Student: How does an antibody grip a helical surface where charged side chains lie right beside greasy ones? My target is prefoldin subunit 6 from the grass family, Poaceae.

Target sequence: MATAAAGLAPAKEVVEKKVELLKEIRAHEVAIAELDNLNPSRAVYQKAGNIFFRKSVKSVITTEQKQLDQAKARLSKLNQA

Starting heavy and light variable domains: VH: EVQLQQSGPELVKPGASVKMSCKASGYTFTAFYMHWVKQKPGQGLEWIGYIDPEDGNTKYNEKFKGKATLTSDKSSSTAYMELSSLTSEDSAVYYCARSPSFEYWGQGTLVTVSA VL: DIVMTQSPATLSVTPGDRVSLSCRASQSIDILLHWYRQKSHESPRLLIKYADNLESGIPSRFSGSGSGSDFTLSINSVEPEDVGVYYCQNGLVPPTTFGSGTKLEIK

Computed backbone of the complex, before any changes:
């Protein structure tokens, strides 16, 4: 009666969703690792539209860490099929 | 700092039940699944199941259905596991671990089932 | 269920040796494979996540490789502190099963 095996499309979709989210996680991890090699008080510039905002390395690391934690939380709950 | 603090060791008799706890701190408890893992002395790791603390939804390894019951309490940021109808095969260390990739583990709760 | 097969069961080495531990999944798990080390009387510790991503705080002598169903953990120069049991884990779907482990010991 069920025409589609419950695991076929969801399993492939789950892999694709996890891999895509992992790319986001790795981008944040790389960014944090690169920023950790800089002086915490050093200025960096963050683009917002056509304007660059000056921020400290420490401030950017804090933002990247929050985004990383949020992405990990989403990945944690992708275990359902 | 993320921490998972588990309840202390349990010495219990066959046929009884035991309920252990895993108190989480340092992160948003309801945002992550909590997993449970069994390790018999000198043996490997067996995945038991998970709970979503947000809504209480659970998933169990078939081997542990009817044996383990997972619950949680949002207000205390604590996950629980109850083991029922204990036998000597249930003597093990039980860990809680936070997904994904289990980067945080509790220290383990030793359960010893002895006549 | 995805079965994780590890080999060898025990590996006896001399400090400074380069070693490789194998993990094979019964079906493809893409890169969603994690490695843990468990020292005596301790909780498991994540070493490598997603096949090749070294966890923060883990020494660079550890590395991971592979995708699909065949994975390898390498230690390029074993140190005495590396003694323990190494587990791989399916990170794709529940049950998120572990391999049976490889015990690493110093002879």
């Amino acid at each position: 009666m069920a025409t589609a095996a419950a695991g076929l499309a969801p399993a492939k979709e789950v892999v694709e969703k996890k891999v895509e989210l992992l790319k986001e996680i790795r981008a944040h991890e790389v960014a944090i690792a690169e920023l950790d090699n800089l002086n915490p008080s050093r200025a960096v510039y963050q683009k917002a539209g056509n304007i660059f905002f000056r921020k400290s390395v420490k401030s950017v690391i804090t933002t990247e860490q929050k985004q990383l934690d949020q992405a990990k939380a989403r990945l944690s709950k992708l275990n359902q099929a | 700092e993320v921490q998972l603090q588990q309840s202390g060791p349990e010495l219990v008799k066959p046929g009884a039940s035991v309920k252990m706890s895993c108190k989480a701190s340092g992160y948003t408890f309801t945002a992550f699944y909590m997993h449970w893992v069994k390790q018999k002395p000198g043996q490997g790791l067996e995945w038991i199941g998970y709970i979503d603390p947000e809504d209480g939804n659970t998933k169990y390894n078939e081997k542990f259905k009817g044996k383990a019951t997972l619950t949680s309490d949002k207000s205390s940021s604590t996950a629980y596991m109850e083991l029922s109808s204990l036998t000597s095969e249930d003597s093990a260390v039980y860990y809680c671990a936070r997904s994904p990739s289990f980067e945080y583990w509790g220290q383990g709760t030793l359960v010893t089932v002895s006549a | 269920d995805i079965v994780m097969t590890q080999s060898p069961a025990t590996l006896s080495v001399t400090p400074g040796d380069r070693v490789s531990l194998s993990c094979r999944a019964s079906q493809s798990i893409d890169i969603l494979l994690h490695w843990y080390r468990q020292k005596s009387h301790e909780s498991p510790r994540l070493l490598i996540k997603y096949a090749d991503n070294l966890e923060s705080g883990i020494p660079s002598r550890f590395s991971g490789s592979g995708s699909g169903s065949d994975f390898t953990l390498s230690i390029n120069s074993v140190e005495p502190e590396d003694v323990g049991v190494y587990y791989c884990q399916n990170g794709l779907v529940p049950p998120t099963t572990f391999g049976s482990g490889t015990k690493l010991e110093i002879k």

Tutor: It has to cover the hydrophobic groups while leaving nearby charges with partners or water. One stretch of the target presents Val15, Lys18, Leu22, Arg26 and Glu29, and another runs from Asp69 through Lys72, Leu75, Ser76 and Lys77 to Gln80. All structures and outcomes here are model predictions, untested by experiment. Numbering is sequential along each chain, with binder residues marked heavy or light.

Student: Which direction does binding move with heavy p.Phe32Tyr, p.Asn57Ser and p.Glu103Asp plus light p.Leu32Gln?

Tutor: Sharply downward, the model predicts, and no reliable complex emerges. In the parent sequence, heavy Phe32 rests against target Lys72, Ala73 and Ser76, heavy Glu103 pairs with Lys72, and light Leu32 lies along Lys18. Heavy Asn57 has no lasting contact. Added polarity or a shorter acid could hurt, but the causes cannot be separated.

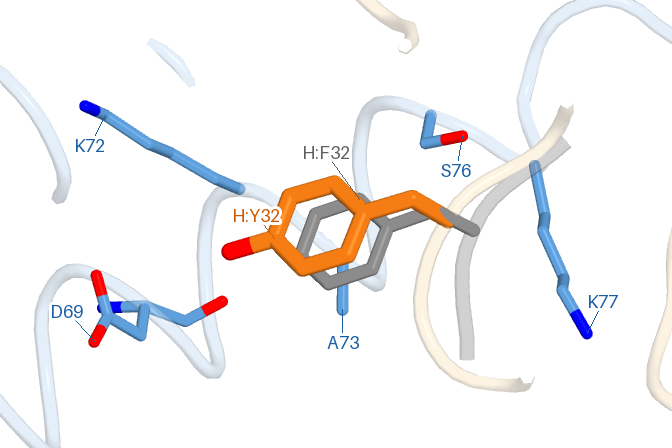
Heavy p.Phe32Tyr is overlaid on the parent pose near target Lys72, Ala73 and Ser76, with the old side chain gray, the new orange and target residues blue. Throughout, dashed lines are the polar contacts of just the one model drawn; the text goes by what most predictions agree on, which may be fewer bonds.

Student: Does light p.Lys49Arg enhance binding?

Tutor: No, predicted binding is essentially unaltered. Either base at this framework position forms a salt bridge with target Glu29. Arginine avoids the lysine's close approach to positively charged Lys72, and light Asn53 settles against Arg26, but without evident benefit. The parent sequence stays.

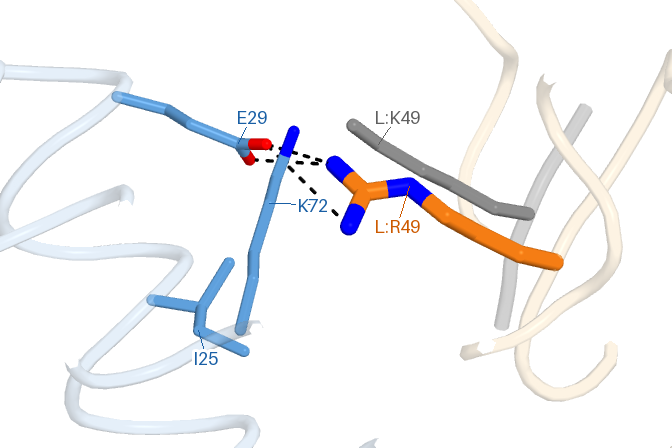
Light p.Lys49Arg is shown with target Ile25, Glu29 and Lys72.

Student: Is binding impaired by light p.Gly91Asp?

Tutor: Not at all; it is predicted to improve. This CDR-L3 position keeps its backbone hydrogen bond to target Lys18 and adds a salt bridge to it. Placing an acid beside that lysine apparently outweighs the contacts lost by light Leu92 with Val15 and Lys18, and by light Pro94 with Asn79. This candidate becomes the parent sequence.

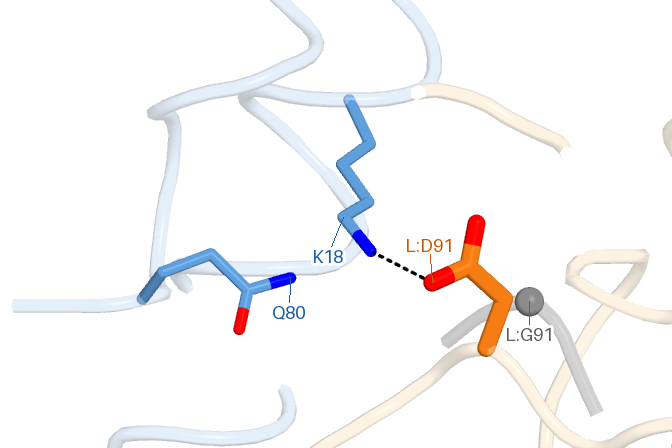
Light p.Gly91Asp is shown with target Lys18 and Gln80.

Student: Does heavy p.Pro100Gly show enhanced affinity over that parent sequence?

Tutor: No, expected affinity is greatly diminished, and the model cannot place the binder convincingly. The proline in CDR-H3 nestles against target Lys72, Leu75 and Ser76. Glycine removes that ring and frees the backbone, probably costing both fit and loop shape.

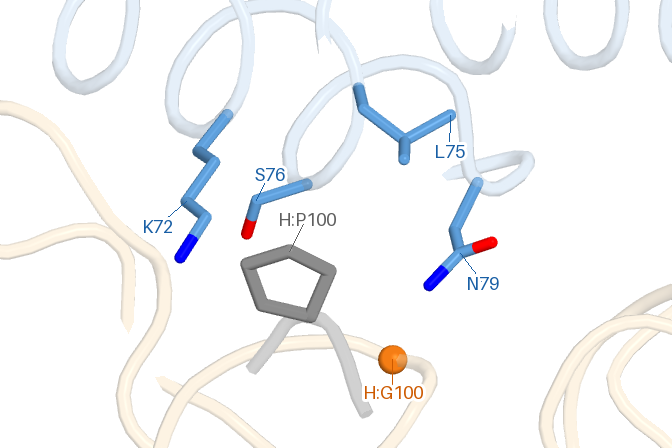
Heavy p.Pro100Gly is shown with target Lys72, Leu75, Ser76 and Asn79.

Student: Which way does binding move with light p.Tyr50Arg?

Tutor: Downward, by prediction. The CDR-L2 tyrosine spans target Leu22 and Leu75. Arginine keeps Leu22 and bridges to Glu29, and light Leu92 regains its contacts, but Leu75 is lost. I infer that a ring covering both leucines is worth more than another charge pair, so tyrosine stays.

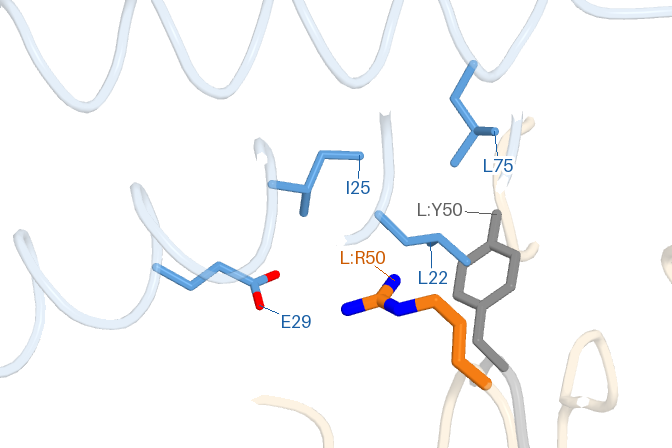
Light p.Tyr50Arg is shown with target Leu22, Glu29 and Leu75.

Student: Does heavy p.Glu103Gln with light p.Leu32Ile, p.Asn53Tyr and p.Pro94Arg enhance binding?

Tutor: No, it greatly reduces predicted binding, leaving no trustworthy structure. Glutamine lacks the charge that pairs heavy Glu103 with target Lys72. The candidate also alters light Leu32 against Val15 and Lys18, light Pro94 against Gln80, and light Asn53, which grazes Arg26 and Glu29. Any of these could contribute.

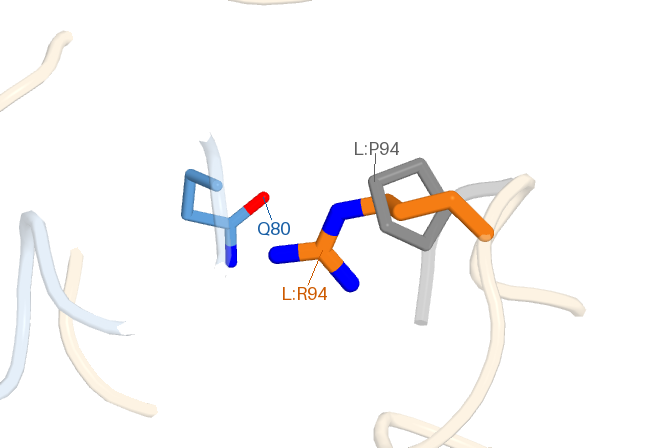
Light p.Pro94Arg is overlaid on the parent pose beside target Gln80.

Student: Is binding impaired by heavy p.Ala31Leu and p.Phe32Trp with light p.Ile31Arg and p.Leu92Val?

Tutor: Yes, the model expects it to be impaired. Heavy Trp32 reaches target Asp69 but gives up Ser76, while heavy Leu31 only skims Ala73 and Lys77, as alanine does. Light Arg31 loses isoleucine's faint touch on Val19 and Leu22. Hydrogen bonds from the light Val92 backbone to Lys18 and from light Asn53 to Glu29 do not rescue the combination.

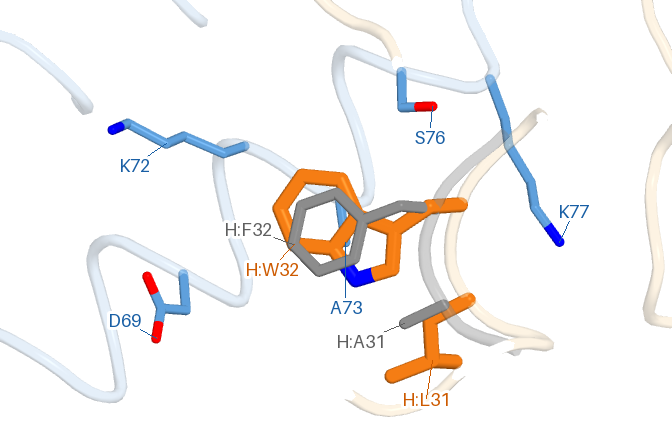
Heavy p.Phe32Trp and p.Ala31Leu are shown with target Asp69, Lys72, Ala73, Ser76 and Lys77.

Student: Does a candidate with heavy p.Phe32Leu, p.Tyr33Glu, p.Pro100Val and p.Glu103Leu show enhanced affinity?

Tutor: No, computed affinity falls steeply, with no dependable binding arrangement. All the replaced residues engage the target stretch from Lys72 to Lys77. Aromatic rings, the proline and the acid paired with Lys72 disappear together, so no single substitution can be blamed.

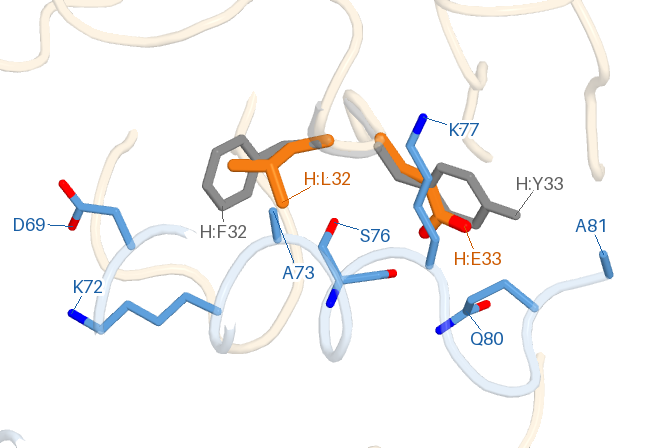
Heavy p.Phe32Leu and p.Tyr33Glu are overlaid on the parent pose near target Lys72, Ser76, Lys77 and Gln80.

Student: Which direction does binding take with heavy p.Tyr33Ile?

Tutor: Upward, in the prediction. This CDR-H1 position keeps its backbone hydrogen bond to target Ser76 and its packing on Lys77, and now meets Gln80 too. Heavy Glu54 gains a salt bridge with Lys77, although heavy Ser99 eases away from Ser76. The compact, branched side chain may fit this end of the helix better. It joins the parent sequence.

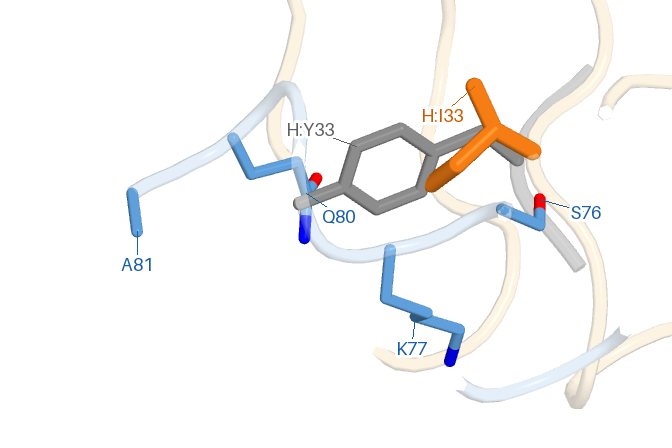
Heavy p.Tyr33Ile is shown with target Ser76, Lys77 and Gln80.

Student: Does light p.Leu92Val enhance binding?

Tutor: No, modelled binding is about the same. Leucine only brushes the target around Val15 and Lys18. Valine packs against Val15 and makes a backbone hydrogen bond to Lys18, while light Val93 meets Val14. These added contacts bring no clear gain, and leucine stays.

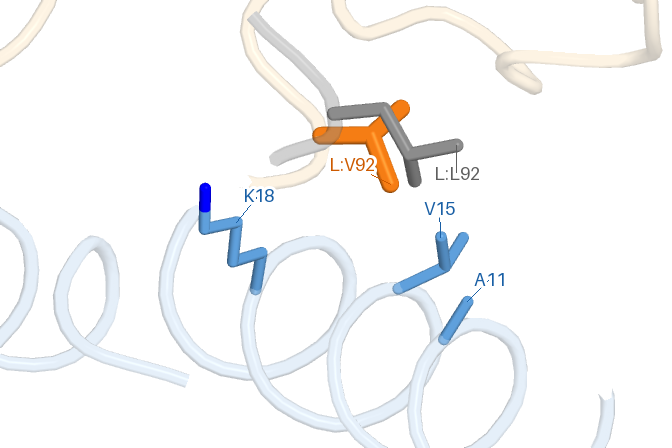
Light p.Leu92Val is shown with target Ala11, Val15 and Lys18.

Student: Is binding impaired by light p.Tyr50Phe?

Tutor: No, it is predicted to be preserved. Phenylalanine covers target Leu22 and Leu75 as tyrosine does, suggesting that the ring matters and the hydroxyl is dispensable. Heavy Ser99 returns to Ser76 and light Lys49 no longer crowds Lys72, but the parent sequence is unchanged.

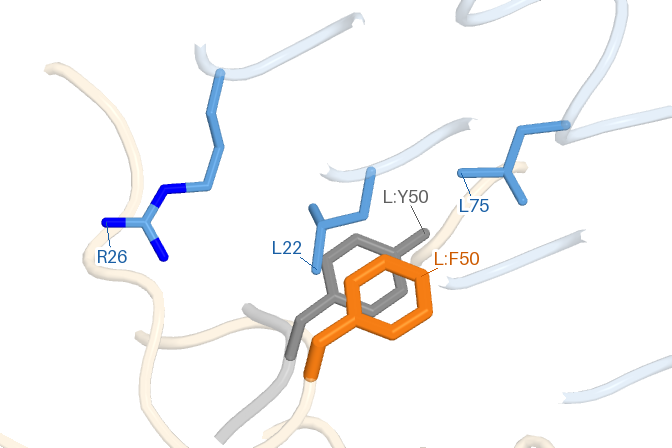
Light p.Tyr50Phe is shown with target Leu22, Arg26 and Leu75.

Student: Does light p.Lys49Arg show enhanced affinity over the current parent sequence?

Tutor: No, predicted affinity is again comparable. The bridge to target Glu29 persists, the close approach to Lys72 disappears, and light Ile31 meets Val19. Either base seems adequate, so lysine stays.

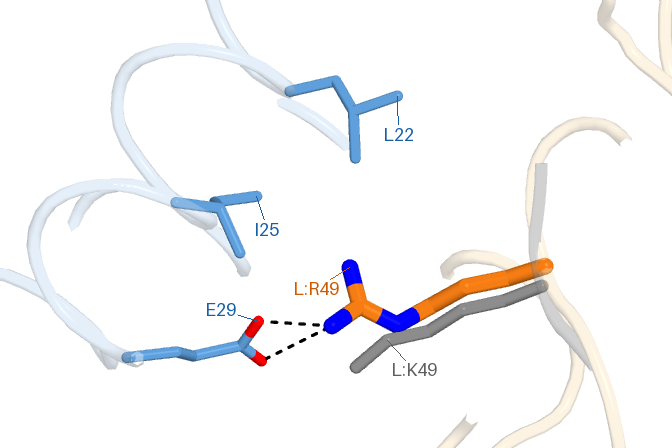
Light p.Lys49Arg is shown with target Leu22, Ile25 and Glu29.

Student: Where does binding move with heavy p.Tyr50Met plus light p.Lys49Arg, p.Tyr50Phe and p.Asn53Ile?

Tutor: Upward, according to the model, and all four enter the parent sequence. Heavy Met50 in CDR-H2 adds target Asn79 to its contact with Gln80. Light Ile53 packs against Leu22 and Arg26, where asparagine only grazes Arg26 and Glu29. Light Phe50 keeps both leucines, and light Arg49 keeps Glu29, though it nears positive Arg26. Those last two substitutions are neutral alone, which points toward the methionine or isoleucine, but the combination itself may matter.

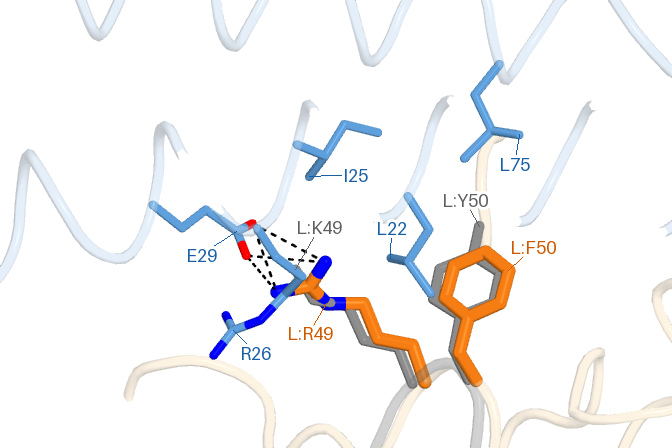
Light p.Tyr50Phe and p.Lys49Arg are shown with target Leu22, Arg26, Glu29 and Leu75.

Student: Does heavy p.Phe32Trp and p.Pro100Leu together with light p.Ile53Gln and p.Asp91Tyr enhance binding?

Tutor: No, expected binding drops heavily and no credible complex forms. Both heavy positions beside target Lys72 grow bulkier, light 53 turns polar beside Leu22, and light 91 loses the acid that engages Lys18 and, in this parent sequence, Asn79. Each is a plausible cost, but none is isolated.

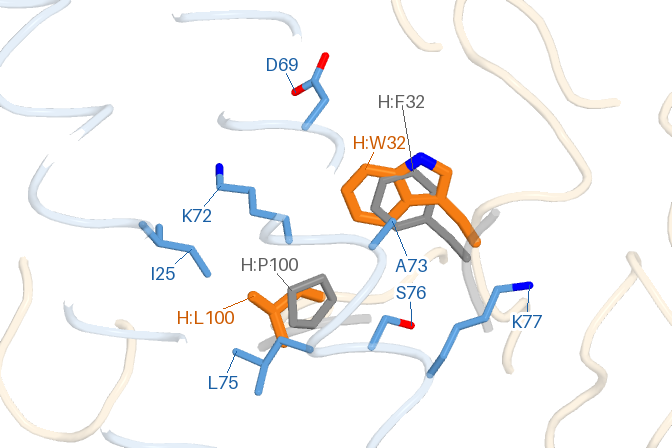
Heavy p.Phe32Trp and p.Pro100Leu are shown with target Lys72, Ala73, Leu75 and Ser76.

Student: Is binding impaired by heavy p.Glu54Asp?

Tutor: No, the prediction has it preserved. Glutamate forms a salt bridge with target Lys77, which the shorter aspartate scarcely reaches. That bridge seems to add little, perhaps because heavy Asp52 also pairs with this lysine. Glutamate stays.

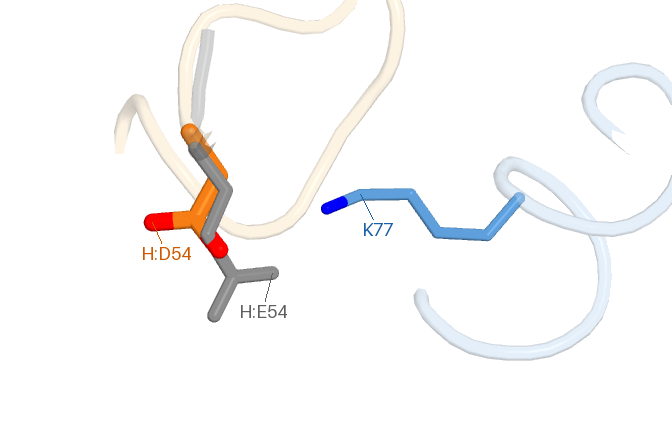
Heavy p.Glu54Asp is shown with target Lys77.

Student: Do heavy p.Ile33Thr and p.Glu54Asp with light p.Ile53Gly and p.Leu92Ala give enhanced affinity?

Tutor: No, computed affinity is diminished. Heavy Thr33 adds hydrogen bonding to target Ser76 but loses Gln80, and heavy Asp54 again falls short of Lys77. Light Gly53 gives up packing on Leu22 and Arg26, while light Ala92 keeps the backbone bond to Lys18. Nearby contacts shift, with light Asp52 pairing with Arg26 and light Asp30 leaving Val15. Lost hydrophobic packing may outweigh the new polar bonds, though the substitutions are entangled.

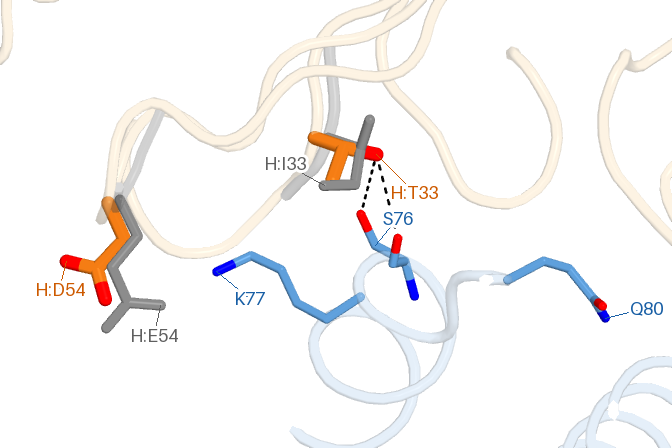
Heavy p.Ile33Thr and p.Glu54Asp are shown with target Ser76, Lys77 and Gln80.

Student: Which direction does binding move with heavy p.Pro100Phe?

Tutor: Downward, as modelled. Phenylalanine retains target Lys72 and Leu75 but loses Ser76, and light Arg49 ends up near the like charge of Lys72. Since glycine also fares poorly, proline's compact shape and constrained backbone probably matter more than bulk. Proline stays.

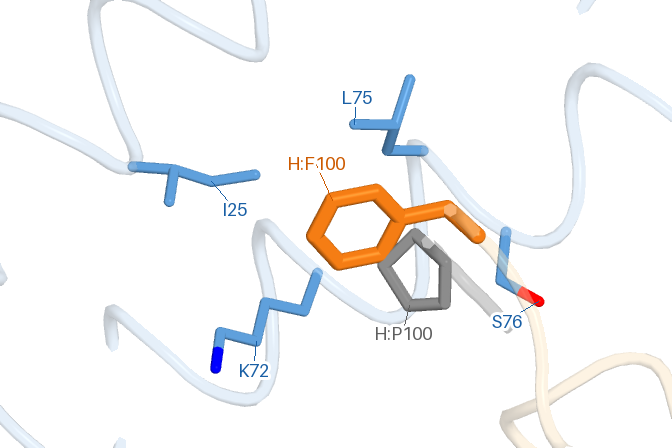
Heavy p.Pro100Phe is shown with target Lys72, Leu75 and Ser76.

Student: Does light p.Asp91Glu enhance binding?

Tutor: No, predicted binding is effectively unaltered. Glutamate keeps the hydrogen bonds to target Lys18 and Asn79 but loses the salt bridge. It packs against Asn79, and heavy Ser99 adds a backbone bond to Ser76. These gains may compensate, or a nearby negative charge may suffice without direct pairing. Aspartate stays.

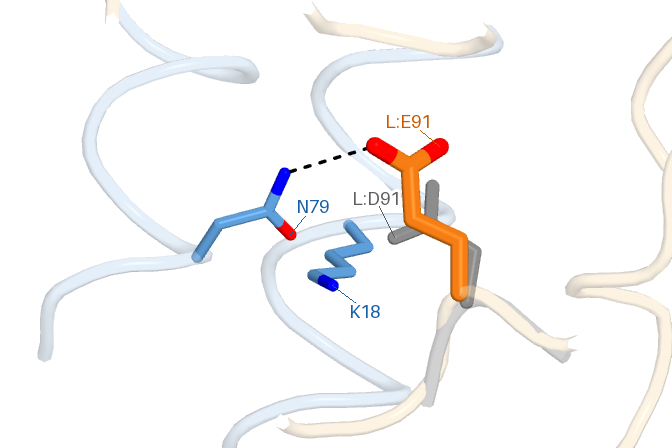
Light p.Asp91Glu is shown with target Lys18 and Asn79.

Student: Which design is best overall?

Tutor: The one carrying heavy p.Tyr33Ile and p.Tyr50Met with light p.Lys49Arg, p.Tyr50Phe, p.Asn53Ile and p.Gly91Asp. It is predicted to bind far better than the start, with moderate confidence in the interface.

Final sequence: VH: EVQLQQSGPELVKPGASVKMSCKASGYTFTAFIMHWVKQKPGQGLEWIGMIDPEDGNTKYNEKFKGKATLTSDKSSSTAYMELSSLTSEDSAVYYCARSPSFEYWGQGTLVTVSA VL: DIVMTQSPATLSVTPGDRVSLSCRASQSIDILLHWYRQKSHESPRLLIRFADILESGIPSRFSGSGSGSDFTLSINSVEPEDVGVYYCQNDLVPPTTFGSGTKLEIK

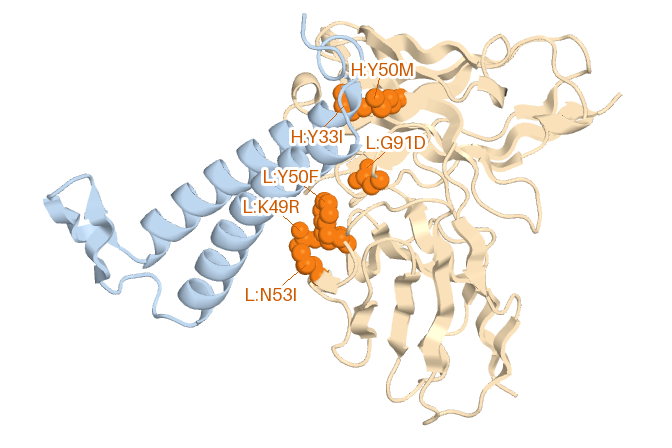
The whole final complex shows the target in pale blue, the binder in pale orange and side chains that differ from the start as orange spheres.

Student: So what does this target want from a binder?

Tutor: The predictions favor an aromatic ring at light 50 across target Leu22 and Leu75, proline at heavy 100 against Lys72, Leu75 and Ser76, and isoleucine at heavy 33 beside Lys77 and Gln80. They favor an acid at light 91 near Lys18, and accept either base at light 49 opposite Glu29. Hydrophobic light Ile53 and heavy Met50 are supported only as part of a combination.

Heavy Phe32 and Glu103 beside Lys72 are sensible to keep, though every loss involving them includes other substitutions. Heavy 54 and light 92 tolerate conservative changes. The predictions argue against replacing the proline with something flexible or bulky, trading the ring over the leucines for a charge, or assuming that an extra contact means tighter binding.